# A nanobody against small ribosomal subunit protein uS8

The nanobody covers a patch of small ribosomal subunit protein uS8 where a helix lies beside a strand, with loops nearby. This surface mixes aromatic side chains, charged groups and exposed backbone.

Target sequence: MNLSDPVANMLTSIRNANMRGYKTVIFPYSVFKWQICKKLVGNNFLSQCWYDDKNRNIKVDIKYANQNSRIHQIKKISKPSQHIHWQVAELKKNCRGRGFYFISTPFGLLTHREALAKNQGGKIIFFIS

Starting nanobody: QVQLVESGGGLVQAGGSLRLSCAASRRTFRGLTMAWFRQAPGKEREFVAKISDDGDSTTYGDSVKGRFTISRDNAEYLVYLQMDSLKPEDTAVYYCAATRLYGDFTGEEYFQYWGQGTQVTVSS

Modelled complex:
Amino acid sequence: MNLSDPVANMLTSIRNANMRGYKTVIFPYSVFKWQICKKLVGNNFLSQCWYDDKNRNIKVDIKYANQNSRIHQIKKISKPSQHIHWQVAELKKNCRGRGFYFISTPFGLLTHREALAKNQGGKIIFFIS
Amino acid sequence: QVQLVESGGGLVQAGGSLRLSCAASRRTFRGLTMAWFRQAPGKEREFVAKISDDGDSTTYGDSVKGRFTISRDNAEYLVYLQMDSLKPEDTAVYYCAATRLYGDFTGEEYFQYWGQGTQVTVSS
């Protein structure tokens, strides 16, 4: 676990909870993590999320149907030591098949489909399928 | 812990407009999903509208879609309900409500904090 990469730590916690069949995952709050969690709810990977203001934690519930979640893979793409940026042409080339790439753009955090609709490239944060 | 105070209720003629306001305490406004509910005499409390903490998602009850607009001013810790094309059937006590949950829900059981309500009366 990379202690200087809080987003990677959050994604690892979600991945581990998903593998173990846990419903609720708790991790420290940040604005960026909160935006990621809301996007995951909106794309049906999580059923809900909430901010525990007292403890400064985010709590999320993994969405399960018939004892299986929708989450098959979570992969952090950009790392503190290596930032991966894709322009629109690279998005079209690299973002094929199933799953969602999440991209940091001037318009905020977008899925690759949202970024393409805005004709916008950006920093590739993570992939989830 | 979260205090909500509604204002802006009153008497209005059918076809008219009214804007309700809900003030929330500054320190607890972060992360709150805000909503409006209403209750007419002898009826169950009904979901009207909700808005996410940063305003990126809104949901409306079927009976008010296209006529009511929920909005928020996070700098002033205010939530608004703009009610246009009012009908006598909109007569009710309107309640501001809040929850720290983010998700796809509209039931009152998901909301932890409630105001005392403001009366809206629409005359024919």

The target's helix presents W34, K38 and V41, its strand runs from S47 to Y51, and its loops supply Y29 and D53. Numbering is sequential along each chain, with no antibody scheme, and both chains have a D53. Every structure here is computed rather than measured, as is every gain, loss or neutral result.

## G31L

Binder G31, in CDR1, only grazes target Y51. How does predicted affinity change with leucine there?

Prediction: It rises, and this mutant becomes the current lead. L31 rests against target Y51, probably giving the ring a nonpolar partner that glycine cannot offer. Elsewhere, binder R100 gains a salt bridge to target D53, while binder R30 loses its packing against Y51.

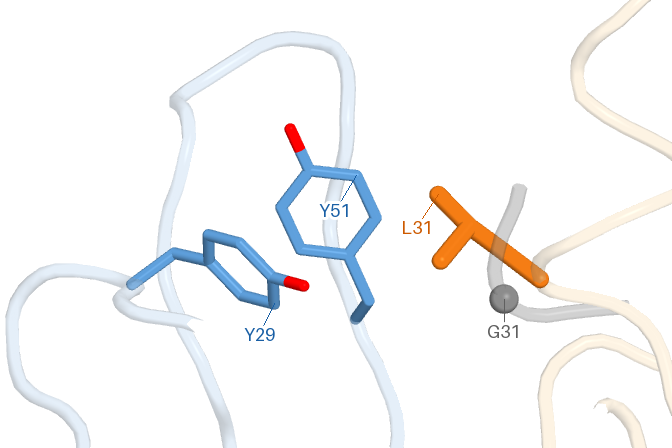
G31L near target Y29 and Y51, with the old side chain gray, the new one orange and target residues blue. Dashes in these pictures mark polar contacts in a single prediction; the description keeps to bonds found in a majority of the models.

## T28L and Y102W

Binder T28, in CDR1, brushes target D53. Binder Y102, in CDR3, nestles among target W34, K38, V41 and C49, and shares a backbone hydrogen bond with C49. Do these substitutions hurt or help?

Prediction: They hurt modelled binding badly, and the lead stands. No reliable placement of the nanobody emerges. Tryptophan may fit poorly between helix and strand, but this pair does not isolate it.

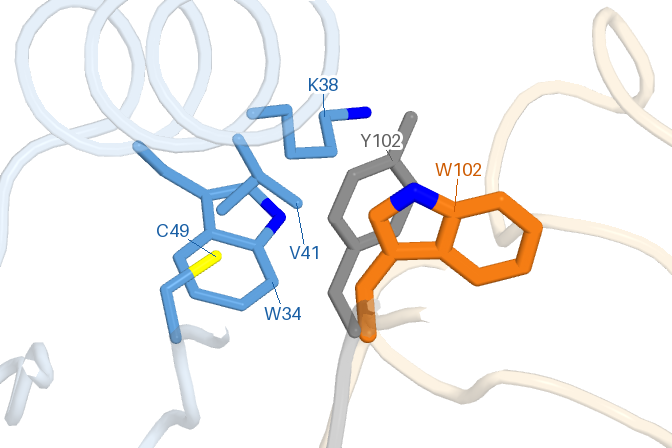
Y102W with target W34, K38, V41 and C49.

## L31F and Y102R

Binder L31 lies against target Y51, while binder Y102 spans the target's helix and strand. Does this pair improve or worsen binding?

Prediction: It greatly worsens computed binding and is discarded. The complex is too uncertain for its contacts to be read. Arginine may be ill suited to a largely nonpolar site, though phenylalanine could also contribute.

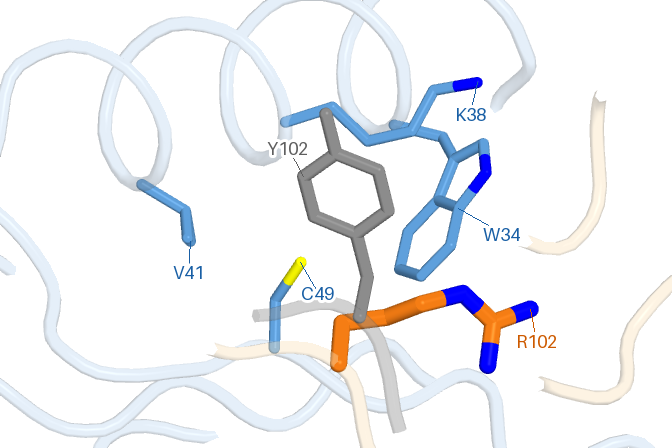
Y102R with target W34, K38, V41 and C49.

## D54Q

Binder D54, in CDR2, forms a salt bridge with target K38. What does glutamine do to predicted affinity?

Prediction: It falls, so D54 stays. Q54 makes only glancing contact with the lysine. Glutamine is polar but uncharged, so the lost charge pairing is the likely cause.

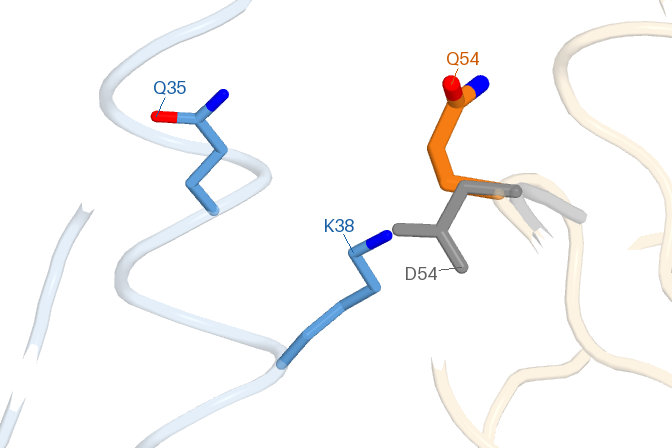
D54Q beside target Q35 and K38.

## R100K and G103E

In CDR3, binder R100 makes a salt bridge with target D53, and binder G103 skims target V41 and S47. Does replacing both hurt or help?

Prediction: It hurts expected binding severely, and neither substitution is kept. With no dependable bound structure, contacts cannot explain the result. Lysine preserves the positive charge, so crowding by glutamate is one possibility, but neither is tested alone.

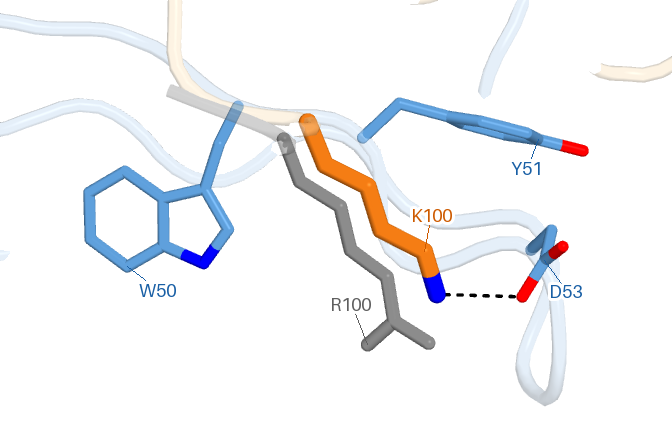
R100K near target W50, Y51 and D53.

## T28L and R100L

Binder T28 lightly touches target D53, the salt-bridge partner of binder R100. Do leucines at both positions improve or worsen binding?

Prediction: They greatly improve modelled binding, giving a new lead. L28 packs against target Y51 and D53. L100 also meets Y51, and their backbones share a hydrogen bond. Binder R27 takes over the salt bridge to target D53, and binder L31 now reaches target Y29 and W34. A nonpolar cluster around Y51 plausibly explains the gain, though the credit belongs to the pair.

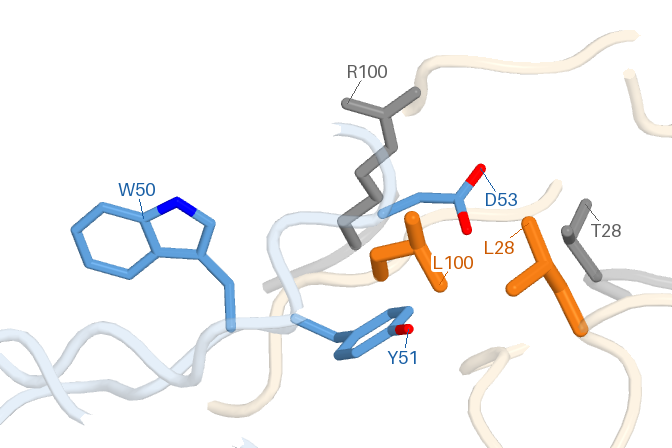
R100L and T28L with target W50, Y51 and D53.

## L31F and Y102H

Binder L31 now touches target Y29, W34 and Y51, and binder Y102 still sits between helix and strand. How does predicted affinity respond to these substitutions?

Prediction: It falls, and the lead is unchanged. H102 keeps the tyrosine's contacts, but F31 loses target W34. Binder L100 also loses its backbone bond to target Y51, and binder L101 its contact with target Q48. The bulkier residue at 31 may displace CDR3, although histidine could share the blame.

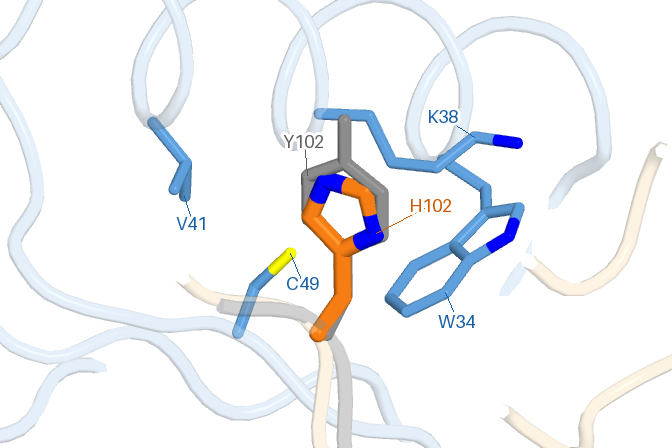
Y102H with target W34, K38, V41 and C49.

## D54F and L100T

Binder D54 pairs with target K38, and binder L100 meets target Y51 through both packing and a backbone bond. Do phenylalanine and threonine hurt or help?

Prediction: They hurt computed binding greatly and are dropped. F54 scarcely reaches K38. T100 still lies against Y51 and hydrogen-bonds to its backbone, but the bond between the two backbones is gone. Losing the salt bridge probably matters, as with D54Q, and the smaller, more polar threonine may add to the cost.

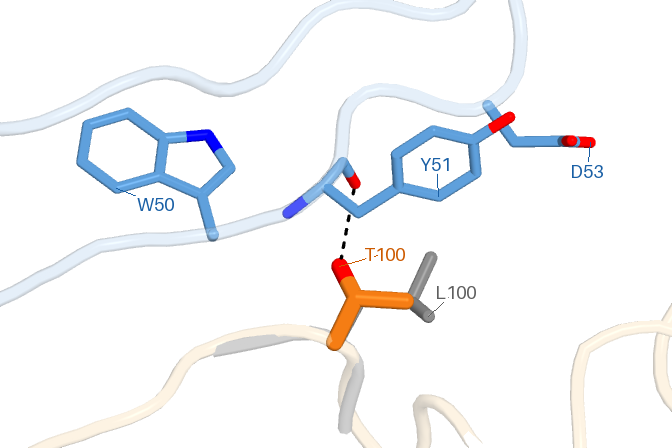
L100T near target W50, Y51 and D53.

## L31I

Binder L31 sits among target Y29, W34 and Y51. Does isoleucine improve or worsen binding?

Prediction: Neither; modelled binding is about the same, and the lead keeps leucine. I31 touches the same rings, which suggests that this site accepts either branching pattern in an aliphatic side chain of this size.

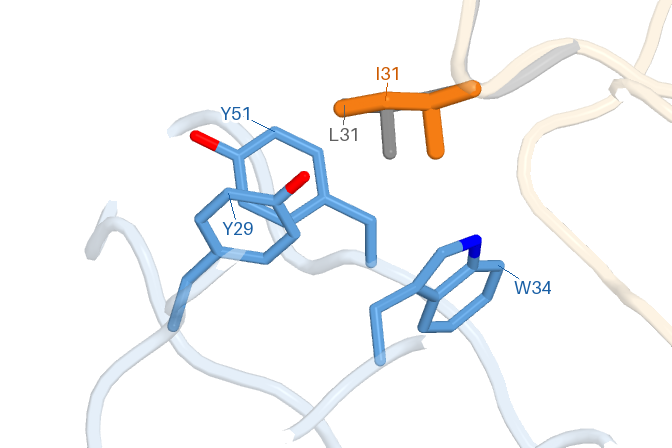
L31I with target Y29, W34 and Y51.

## R30N and L101R

Binder R30, in CDR1, has no lasting target contact, while binder L101, in CDR3, leans on target Q48 and W50. What happens to predicted affinity when both change?

Prediction: It rises, and this mutant becomes the current lead. R101 stays against W50 and hydrogen-bonds to Q48, while N30 finds no regular partner. Arginine's long stem and polar tip seem to suit a ring beside an amide, though an indirect benefit from R30N cannot be excluded.

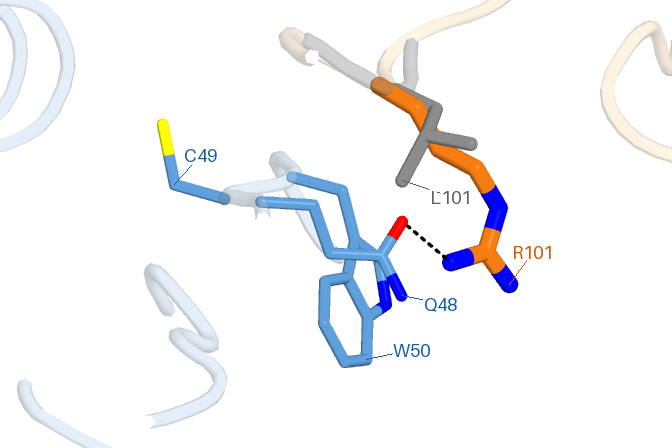
L101R alongside target Q48, C49 and W50.

## L28P and D53S

Binder L28 contacts target Y51 and D53. The binder's own D53, in CDR2, hydrogen-bonds to target W34 and lies against target K38, forming a salt bridge. Does this pair of substitutions hurt or help?

Prediction: It hurts expected binding sharply, so the lead stands. Neither P28 nor S53 holds a stable contact, and binder L31 loses target Y29 and W34. Proline may reshape CDR1 while serine removes a charged anchor from CDR2.

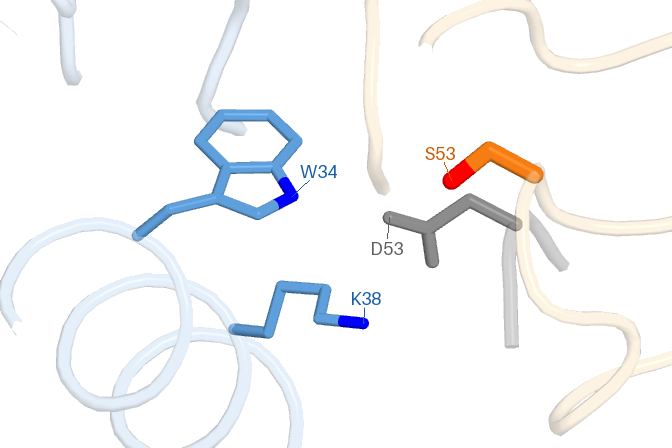
Binder substitution D53S beside target W34 and K38.

## D56G

Binder D56, in CDR2, pairs with target K38 in the starting design but has no persistent contact in the current lead. Does glycine improve or worsen binding?

Prediction: Neither; the computed effect looks neutral, and D56 is retained. G56 also has no regular partner, so this side chain appears to contribute little here.

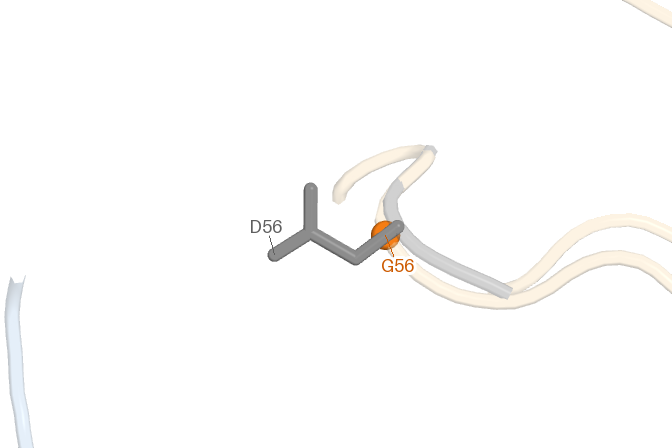
D56G, with no target residue near enough to be drawn.

## L31F

Binder L31 is in contact with target Y29, W34 and Y51. How does phenylalanine alone change predicted affinity?

Prediction: It falls, and leucine stays. F31 keeps Y29 and Y51 but loses W34, and binder L100 no longer packs against Y51. Since leucine beats glycine and isoleucine does about as well as leucine, the site seems to favor moderate nonpolar bulk. L31F may therefore explain some of the loss in the earlier mutants containing it.

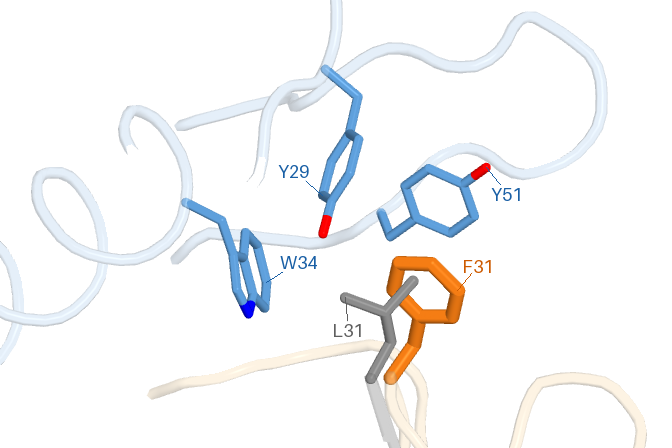
L31F with target Y29, W34 and Y51.

## D53S and Y102V

Binder D53 engages target W34 and K38, and binder Y102 touches both of those along with target V41 and C49. Do smaller side chains hurt or help?

Prediction: They hurt modelled binding and are not carried forward. S53 only grazes K38, without the salt bridge or the hydrogen bond to W34. V102 preserves the backbone bond to C49 but no longer reaches V41. Either substitution could account for the decline.

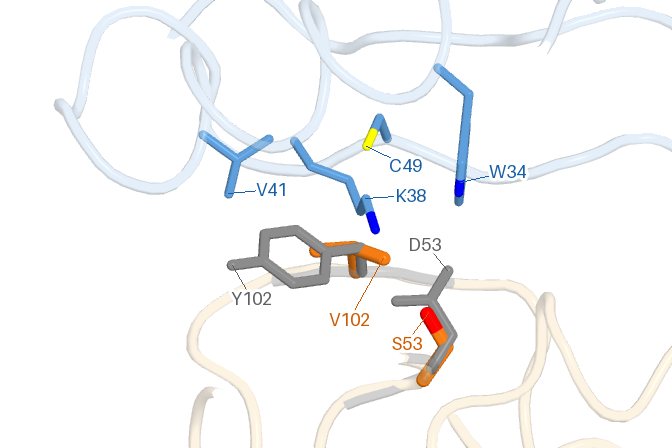
Y102V and D53S with target W34, K38, V41 and C49.

## R101F and Y102L

Binder R101 hydrogen-bonds to target Q48 and rests on target W50, while binder Y102 fills the space between helix and strand. Do these substitutions improve or worsen binding?

Prediction: They worsen computed binding by a wide margin, and the lead is kept. No trustworthy docked arrangement results, so the cause is uncertain. Removing polar groups and changing shape at adjacent positions may unsettle CDR3 along the target's strand.

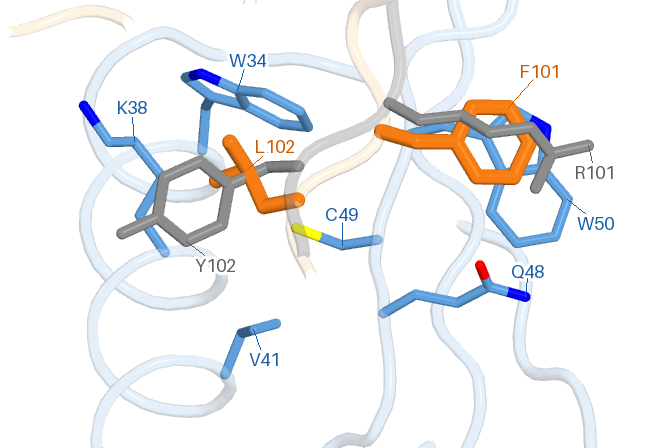
Y102L and R101F with target W34, K38, V41, Q48, C49 and W50.

## The best design

The best design carries T28L, R30N, G31L, R100L and L101R. It is predicted to bind far better than the starting nanobody, and its interface is modelled with confidence.

Final sequence: QVQLVESGGGLVQAGGSLRLSCAASRRLFNLLTMAWFRQAPGKEREFVAKISDDGDSTTYGDSVKGRFTISRDNAEYLVYLQMDSLKPEDTAVYYCAATLRYGDFTGEEYFQYWGQGTQVTVSS

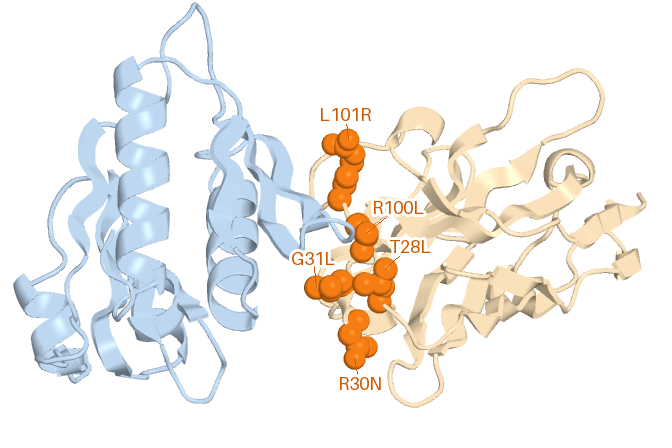
The whole final complex, with the target pale blue, the binder pale orange and side chains that differ from the start as orange spheres.

## What does this target want from a binder?

The predictions favor medium-sized aliphatic side chains around target Y51: leucine at binder positions 28 and 100, and leucine or isoleucine at 31, which also reaches target Y29 and W34. Along the strand, they favor backbone hydrogen bonds from binder 100 and 102 to target Y51 and C49, with arginine at 101 meeting target Q48 and W50. Tyrosine remains the preferred residue at binder 102, although every replacement is tested alongside another substitution.

Complementary charges complete the modelled interface, with binder D53 and D54 facing target K38, and binder R27 facing target D53. Binder positions 30 and 56 make no lasting contact. The predictions argue against removing the charge at 54 or placing phenylalanine at 31. Less certainly, because the evidence comes from pairs, they also disfavor proline at 28, serine at 53, threonine at 100, phenylalanine at 101 and glutamate at 103.